The surface in question is a helical stretch of a bacterial YlbF family regulator. It mixes nonpolar side chains, such as leucine, isoleucine and valine, with glutamines and charged residues, and the binder that is to cover it is a nanobody of 119 residues.

The target's sequence is: MNTDSVTLSPQLLAATEALAANLHQSEPFVLYRQAHDLLEADAQAQALRRQLSEAQAEVRMRQARGEVTQGDMDHLRTLHRVVQANRVILDYARTQQFAVDYLREVNREISELLGVDFASLARRPGCC

The starting nanobody's sequence is: EVQLVESGGGLVQPGGSLRLSCAASGFTVDFDKDSWVRQAPGKGLEWVSYINLDGSTINYADSVKGRFTISRDNSKNTLYLQMNSLRAEDTASYYCAREPLALDWLIVWGQGTLVTVSS

Computed backbone of the complex, before any changes:
């Protein structure tokens, strides 16, 4: 119990929980969560995701052997077009970006109140 | 919907410089884990360079260290590769590969731009 016990006060913890609850109820997060659930339940979208994932893994294996062809790359590009034409996948991407933009705005507001760049200070250095 | 278009390739003499660009079009998404990859004629793909979203992690293949510089301009959603001190062995088709933040299982590849280094 020496140097590893950085704990939040009960009051700060409660405020943190309230912020998380409000974020969770916000329009960007509601839309993102709905789009995520639709994506996970859509059999065609999941089949496309698996097909693309398998094709990408195969190219990576062939890359390690110096065996990737232009035909392999053309196949990947064709799959990319089909995946991006899927409305369920596209809506997931759009709503996730909306949620990311919202989080950036939250960070801007917190940082203004604190007088420092909140997210940058909390980031773990050297993480990929 | 999201497409990547490389530009800036061409014919250049050994020792010359080129700057490749990879612009995204379609609806706006952030990209993370961006790479340049090249394929010399008749050869396999070779990873060249990597940069993450905020530029805090940048890596290069040993064959290009000190000569190539990867960068990105997030306001234009564009990835760059500055290539200096070009050599004949740099002759290849250069592809950008970018992972949309929203679809981290998806890697989007451009169509490539040809760089020919020849006297």
């Amino acid at each position: 119990m020496n140097t590893d016990s950085v704990t939040l006060s009960p009051q700060l913890l409660a405020a943190t929980e309230a912020l998380a609850a409000n974020l969770h109820q916000s329009e960007p997060f509601v839309l993102y969560r709905q789009a995520h659930d639709l994506l996970e339940a859509d059999a065609q979208a999941q089949a496309l995701r698996r097909q693309l994932s398998e094709a990408q893994a195969e190219v990576r294996m062939r890359q390690a052997r110096g065996e990737v062809t232009q035909g392999d790359m053309d196949h990947l590009r064709t799959l990319h077009r089909v995946v991006q034409a899927n409305r369920v996948i596209l809506d997931y991407a759009r709503t996730q970006q909306f949620a990311v933009d919202y989080l950036r705005e939250v960070n801007r507001e917190i940082s203004e109140l604190l007088g420092v760049d909140f997210a940058s200070l909390a980031r773990r250095p050297g993480c990929c | 919907e999201v497409q990547l278009v490389e530009s800036g390739g061409g014919l250049v003499q050994p020792g010359g410089s080129l700057r490749l660009s990879c612009a995204a079009s379609g609806f706006t998404v952030d990209f993370d884990k961006d790479s340049w990859v090249r394929q010399a004629p008749g050869k396999g793909l070779e990873w060249v360079s990597y940069i993450n979203l905020d530029g805090s992690t940048i890596n290069y293949a040993d064959s290009v260290k000190g000569r190539f510089t990867i960068s990105r301009d997030n306001s234009k959603n564009t990835l760059y590769l500055q290539m200096n001190s070009l050599r004949a062995e740099d002759t290849a088709s250069y592809y950008c590969a970018r992972e949309p933040l929203a679809l981290d299982w998806l890697i989007v590849w451009g169509q490539g731009t040809l760089v020919t280094v020849s006297s």

Nothing here comes from experiment: the structures and the effects on binding are all computed predictions. Residues are numbered sequentially along each chain, with no antibody numbering scheme. In each round a script makes one or more replacements in the parent, meaning the best design so far.

## Round 1: D30N/L101K/W105F

We begin with D30N/L101K/W105F, which removes a negative charge from the binder's CDR1 loop, adds a positive one to CDR3 and shrinks an aromatic ring there. The starting design has no reliable placement on the target, so we cannot say what the old residues touch. Should we worry that these replacements harm binding?

Yes, binding is predicted to worsen, and the starting design stays. The variant has no reliable placement either, so no contacts explain the loss, and we cannot blame any single replacement.

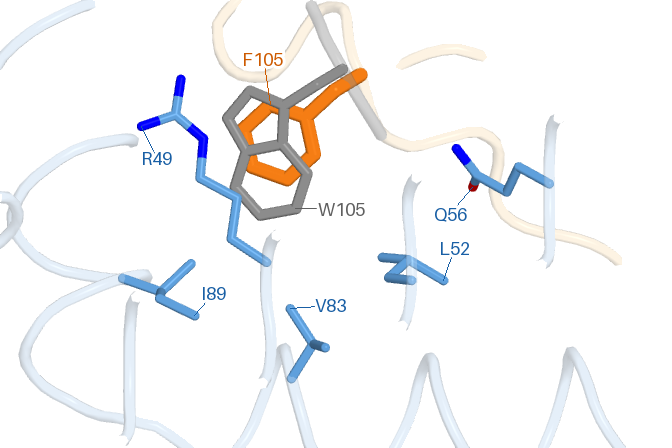
W105F near target R49, V83 and I89, with the old side chain in gray, the new one in orange and the target's residues in blue. Dashes in these pictures mark polar contacts in a single prediction; a bond that most other predictions lack is treated as absent in the text.

## Round 2: S56F

S56F exchanges a small polar side chain in CDR2, whose partners are unknown, for an aromatic ring. Is it fair to say that this variant outperforms the parent?

No, predicted performance is on par, and the replacement is not kept. The nanobody still has no definite position, which suggests that a ring here is not enough to anchor it.

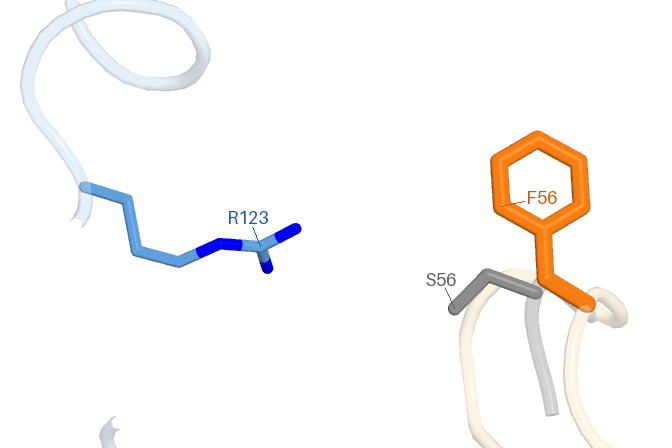
S56F shown with target R123.

## Round 3: L53D/D54W/V108H

L53D/D54W/V108H moves an acid one place along CDR2, sets a tryptophan beside it and puts histidine in CDR3. Again, we have no trustworthy contacts for the old residues. Do we expect affinity to rise or fall?

It is expected to fall, so the parent is unchanged. With the complex still unsettled, we have no structural explanation.

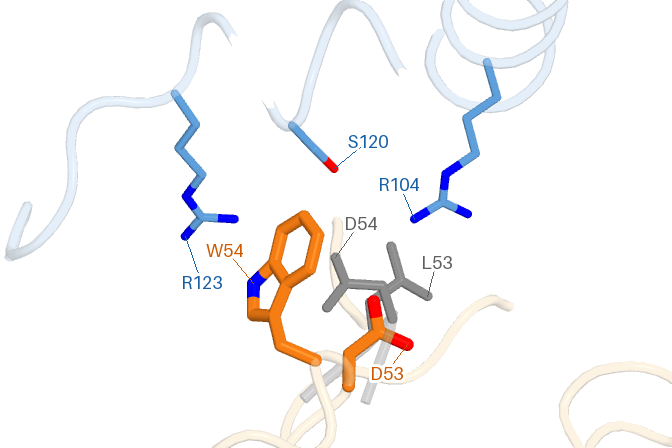
D54W and L53D shown with target R104, S120 and R123.

## Round 4: F27W

F27W enlarges an aromatic side chain in CDR1, where the phenylalanine has no contacts we can assign. Might this variant bind more poorly?

No, it is predicted to bind better, and it becomes the parent. The nanobody now has a credible position, with W27 resting against target L90 and A93. The broader indole ring probably covers this nonpolar patch more fully than phenylalanine can.

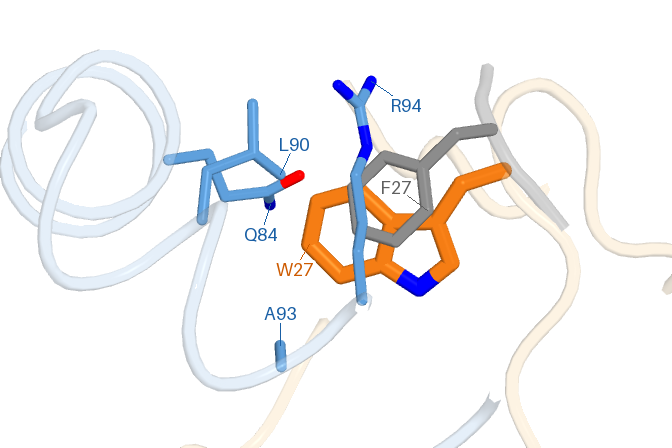
F27W beside target Q84, L90, A93 and R94.

## Round 5: D30R/A102Y/V108F

Now consider D30R/A102Y/V108F. In CDR1, D30 hydrogen-bonds to target Q97 through both backbone and side chain, and forms a salt bridge with target R104. In CDR3, A102 lies against target A93 and Q96, with a backbone hydrogen bond to Q96, while V108 only grazes target H80 and Q84. Should we fear for binding?

No, the prediction is that it improves, and all three replacements carry forward. The nanobody shifts on the target. R30 keeps the backbone bond to Q97 and forms a salt bridge with target D101, Y102 lies along target Q97, V100 and R104, and F108 meets target Q84 and L90.

Other contacts rearrange too: binder L101 gains a backbone bond to target Q97, for example, while W27 leaves target A93. The larger side chains may fill the interface better, but this round cannot divide the credit among them.

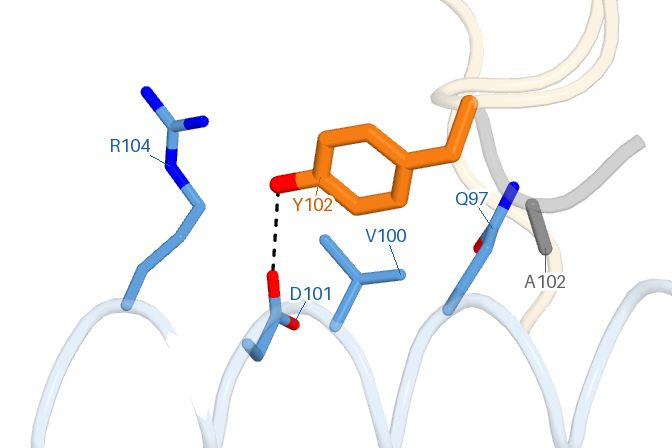
A102Y near target Q97, V100, D101 and R104, with the old binder laid onto the new pose.

## Round 6: W105F

W105F now comes alone. In the parent, this CDR3 tryptophan presses against target R49 and I89. Can we say that phenylalanine does the job better?

We cannot; predicted binding is far worse, and W105 stays. The variant no longer settles into a dependable position. Tryptophan offers a wide face that can lie against both an arginine and a branched hydrocarbon, and the smaller ring probably cannot span the same site.

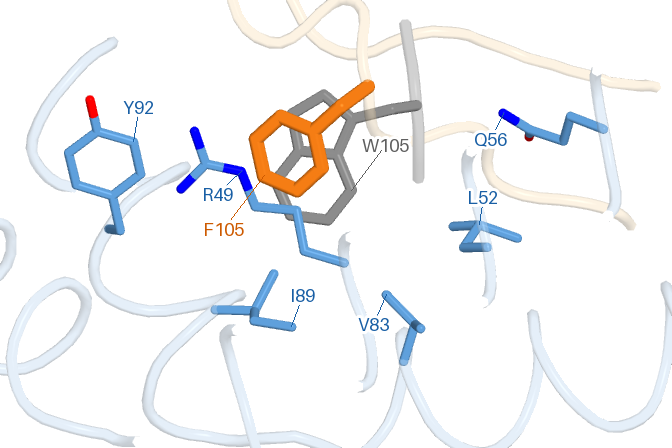
W105F among target R49, L52, V83, I89 and Y92.

## Round 7: L106N

Next door in CDR3, L106 nestles against target V83 and I89. L106N substitutes an amide of similar size. Is that expected to enhance affinity or reduce it?

It is expected to reduce it sharply, so leucine is retained. No convincing complex emerges for the variant. Valine and isoleucine side chains offer no hydrogen bonds, so an asparagine buried against them would likely give up its water and get little in return.

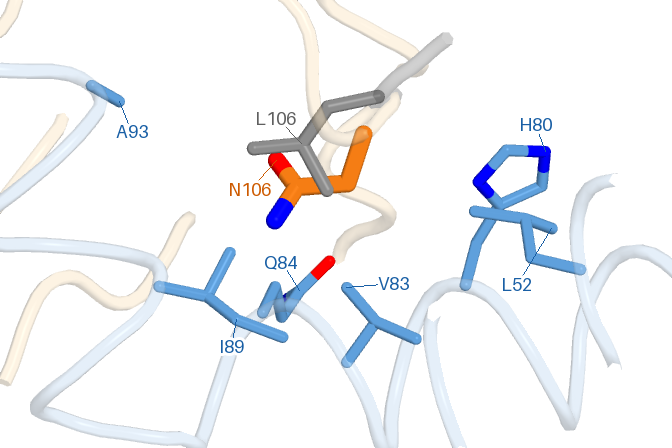
L106N near target V83, Q84 and I89, with the variant laid onto the earlier design's pose.

## Round 8: Y102A

Y102A restores the original alanine, removing the CDR3 ring that contacts target Q97, V100 and R104. Might we expect poorer binding?

Yes, poorer binding is predicted, and the parent keeps Y102. Alanine touches target Q96 and V100 but does not reach Q97 or R104. The nanobody shifts, binder V2 leaves target L90, and binder L101 loses its backbone bond to Q97. This reversal isolates one part of round 5 and suggests that tyrosine contributes in its own right, probably through its longer reach along the helix.

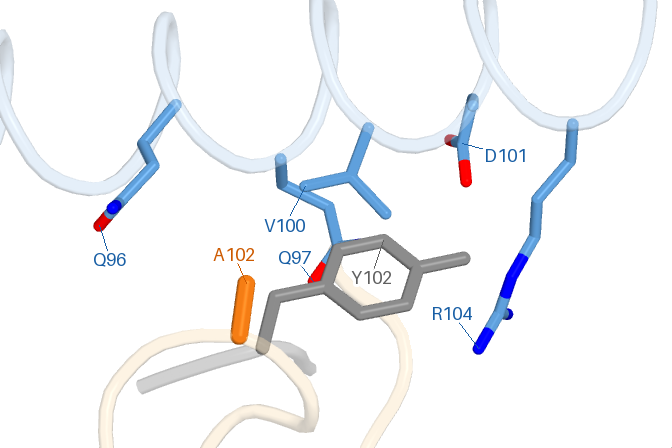
Y102A beside target Q96, Q97, V100 and R104.

## Round 9: R30S

R30S puts a short, neutral side chain in CDR1, where arginine has a salt bridge to target D101 and a backbone bond to target Q97. Is there cause for concern?

There is: binding is predicted to weaken, and R30 remains. Serine only brushes Q97, and the salt bridge is gone. The nanobody moves, bringing its I107 onto target Q56 and its W109 onto target M73, while its L101 and Y102 lose their hold on Q97. The new contacts apparently do not repay the losses.

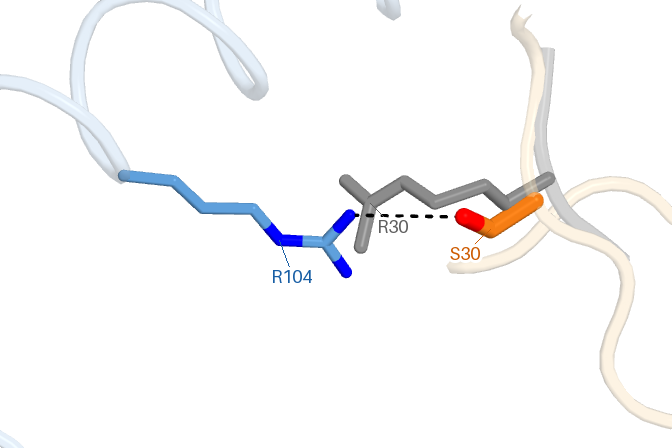
R30S near target R104, with the old binder laid onto the new pose.

## Round 10: R30Y

R30Y replaces the same arginine, the partner of target Q97 and D101, with a large side chain that can donate a hydrogen bond. Would it be accurate to say that this beats the parent?

No, it is predicted to underperform, and it is set aside. Y30 keeps the backbone bond to Q97, hydrogen-bonds to D101 and leans on target D101 and R104, but binder Y102 loses contact with Q97 and R104. Since serine and tyrosine both fall short, a reasonable inference is that this position benefits from a positive charge facing D101.

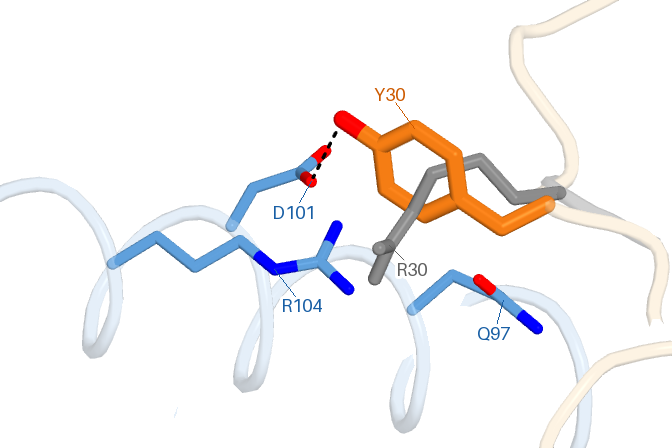
R30Y beside target Q97, D101 and R104.

## Round 11: W105T

W105T puts a small, branched, hydroxyl-bearing residue where the CDR3 tryptophan meets target R49 and I89. Which way should affinity move?

Computed affinity drops a long way, and the parent stands. As with phenylalanine, the nanobody loses any well-defined position. Neither a smaller ring nor a small polar group substitutes, which points to the size and shape of the indole as what matters.

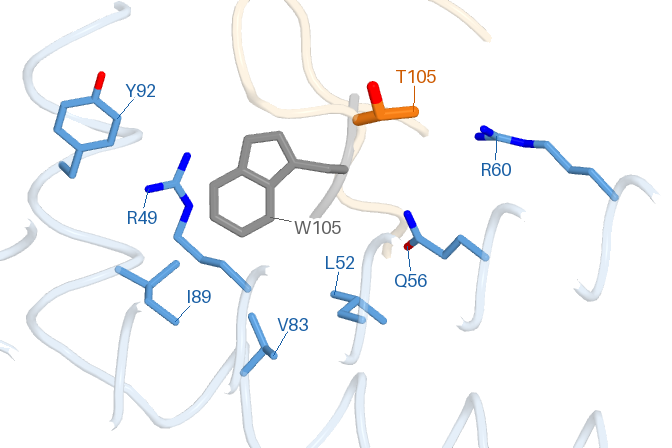
W105T among target R49, L52, Q56, V83 and I89.

## Round 12: P100Y

P100 in CDR3 makes only glancing contact with target Q97. P100Y exchanges its backbone-constraining ring for a large aromatic side chain. Might the variant hold the target less well?

No, it is predicted to bind far better, and it becomes the parent. Y100 lies against target A93 and Q97, hydrogen-bonds to their backbone and also hydrogen-bonds to target Q96. Nearby, binder W27 moves off target L90 and onto A93 and Q97, and binder T28 gains a backbone bond to Q97 as L101 loses its own.

Why might tyrosine suit this spot? The small side chain of A93 probably lets a ring approach the helix closely, with the hydroxyl in reach of polar partners.

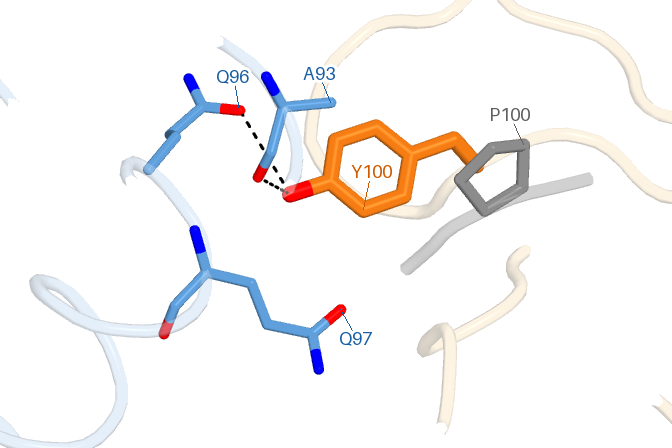
P100Y beside target A93, Q96 and Q97.

## Round 13: Y100N

Y100N takes the tyrosine that engages target A93, Q96 and Q97 and substitutes a shorter side chain that can also make hydrogen bonds. Should that worry us?

Yes, modelled binding is much worse, so Y100 stays. Asparagine hydrogen-bonds to Q97 but lacks the ring's packing, and binder T28 and R30 lose their backbone bonds to that same glutamine. Gains elsewhere, including a backbone bond from binder I107 to target H80, do not compensate. The tyrosine may help seat CDR1 as well as make its own contacts.

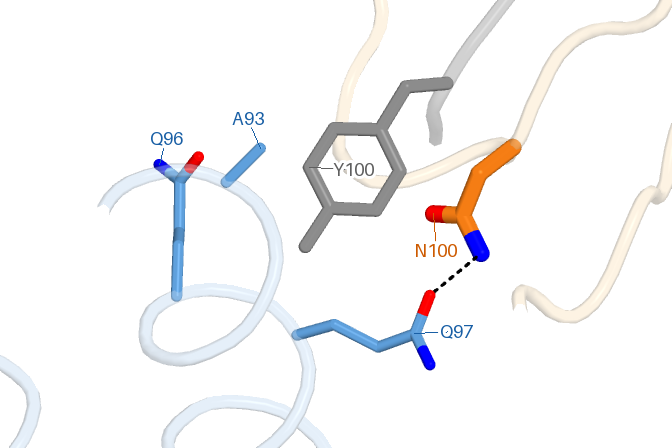
Y100N beside target A93, Q96 and Q97.

## Round 14: W27F/L103S/W105N

W27F/L103S/W105N alters both CDR1 and CDR3. In the parent, W27 contacts target A93, R94 and Q97, L103 rests on target Y92, and W105 meets target R49, V83 and I89. Is it true that this combination outdoes the parent?

No, it is predicted to fall far behind, and none of it is kept. F27 holds only R94, S103 has no lasting contact, and N105 hydrogen-bonds to target Q56 in place of the old packing. Binder Y102 also loses a hydrogen bond to target R104. Earlier rounds make the loss of either tryptophan a plausible cause, but the effect of L103S cannot be separated out.

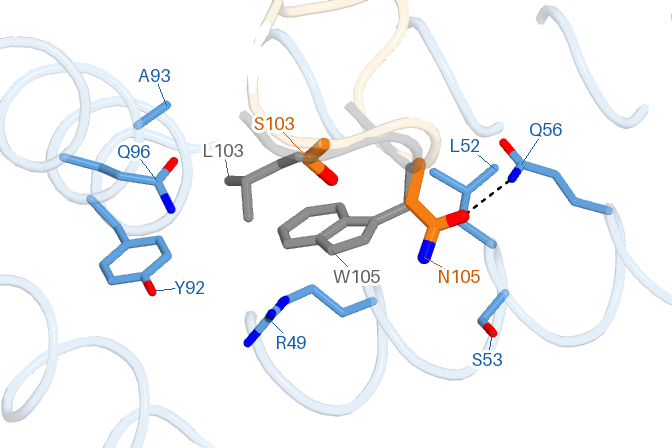
W105N and L103S near target R49, Q56, Y92 and Q96.

## Round 15: Y100S

Y100S keeps a hydroxyl at the CDR3 position facing target A93, Q96 and Q97, but carries it close to the backbone. Do we expect stronger binding or weaker?

Much weaker binding is expected, and tyrosine is retained. Serine makes no sustained contact with the target, and binder W27 loses Q97, although binder W109 picks up target R81. A hydroxyl seems of little use here without a ring to carry it to the helix.

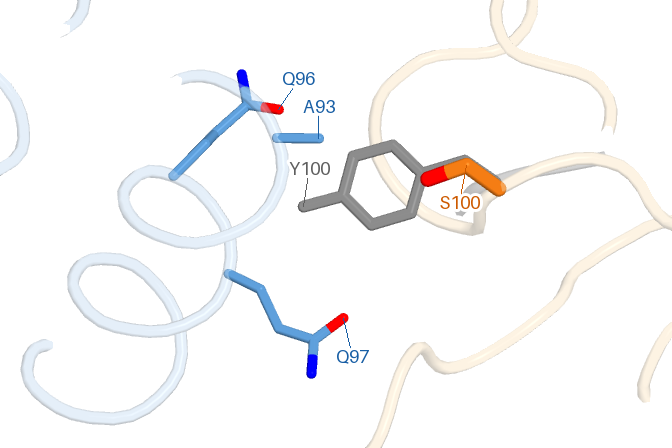
Y100S beside target A93, Q96 and Q97.

## Round 16: Y100K

Y100K offers a long, flexible, positively charged side chain in place of the tyrosine on target A93, Q96 and Q97. Might binding suffer?

Yes, it is predicted to suffer badly, and the parent is unchanged. Lysine does lie against A93 and Q97 and hydrogen-bonds to Q97, but the bonds to the target's backbone and to Q96 are missing. Binder L45, in the framework, also loses target D74 and R77. Taken with asparagine and serine, this suggests that the site favors tyrosine's combination of a rigid face and a well-placed hydroxyl over reach or polarity alone.

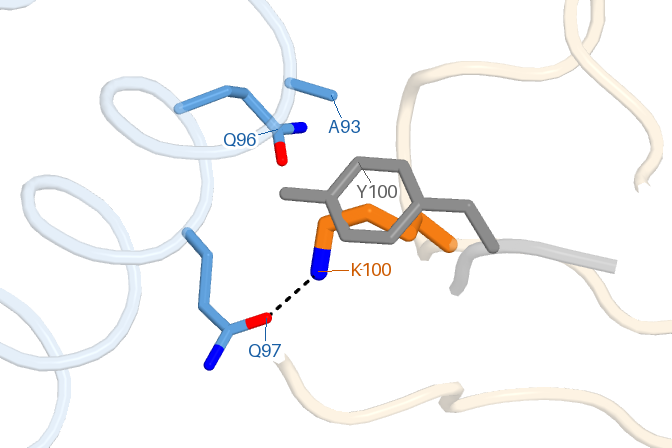
Y100K beside target A93, Q96 and Q97.

## Round 17: F108L

F108L replaces the CDR3 ring that touches target Q84 and L90 with a smaller aliphatic side chain. Need we worry about losing affinity?

No, predicted binding is about the same, and with no clear gain the parent keeps F108. Leucine holds Q84 but not L90, which binder V2 now touches. In the framework, V37 gains target M73 while G44 loses a backbone bond to target Q70. These exchanges may roughly cancel.

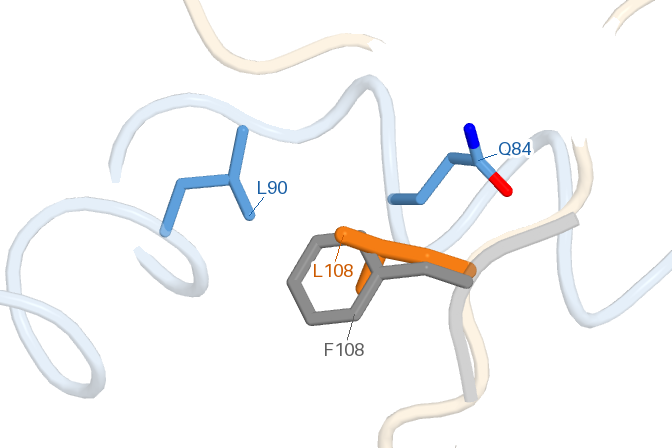
F108L beside target Q84 and L90.

## What the predictions favor

The best design overall comes from round 12. It carries F27W/D30R/P100Y/A102Y/V108F and is predicted to bind far better than the start, with a confidently modelled interface.

Its sequence is: EVQLVESGGGLVQPGGSLRLSCAASGWTVRFDKDSWVRQAPGKGLEWVSYINLDGSTINYADSVKGRFTISRDNSKNTLYLQMNSLRAEDTASYYCAREYLYLDWLIFWGQGTLVTVSS

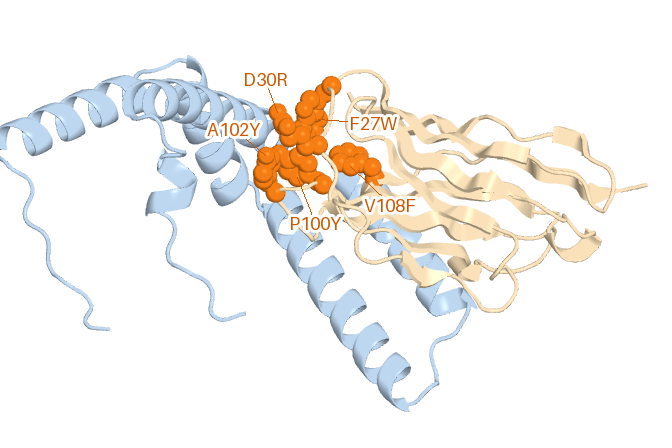
The whole final complex, with the target in pale blue, the binder in pale orange and the side chains that differ from the start as orange spheres.

So what does this target want from a binder? Along the helix bearing target A93, Q96 and Q97, the predictions favor large aromatics: tryptophan at binder position 27, tyrosine at 102 and especially tyrosine at 100, which combines packing with hydrogen bonds. At binder position 30 they favor arginine, paired with target D101. Around target V83 and I89 they favor nonpolar bulk, supplied by tryptophan at 105 and leucine at 106.

Binder position 108 is more forgiving, accepting phenylalanine or leucine. The framework residues G44, L45, W109 and G110 extend the modelled interface across the target from Q70 to Q84, though no round tests them directly. The changes to avoid, according to these predictions, are shrinking W105, making L106 polar, taking the ring from Y100 or Y102, and removing the positive charge of R30.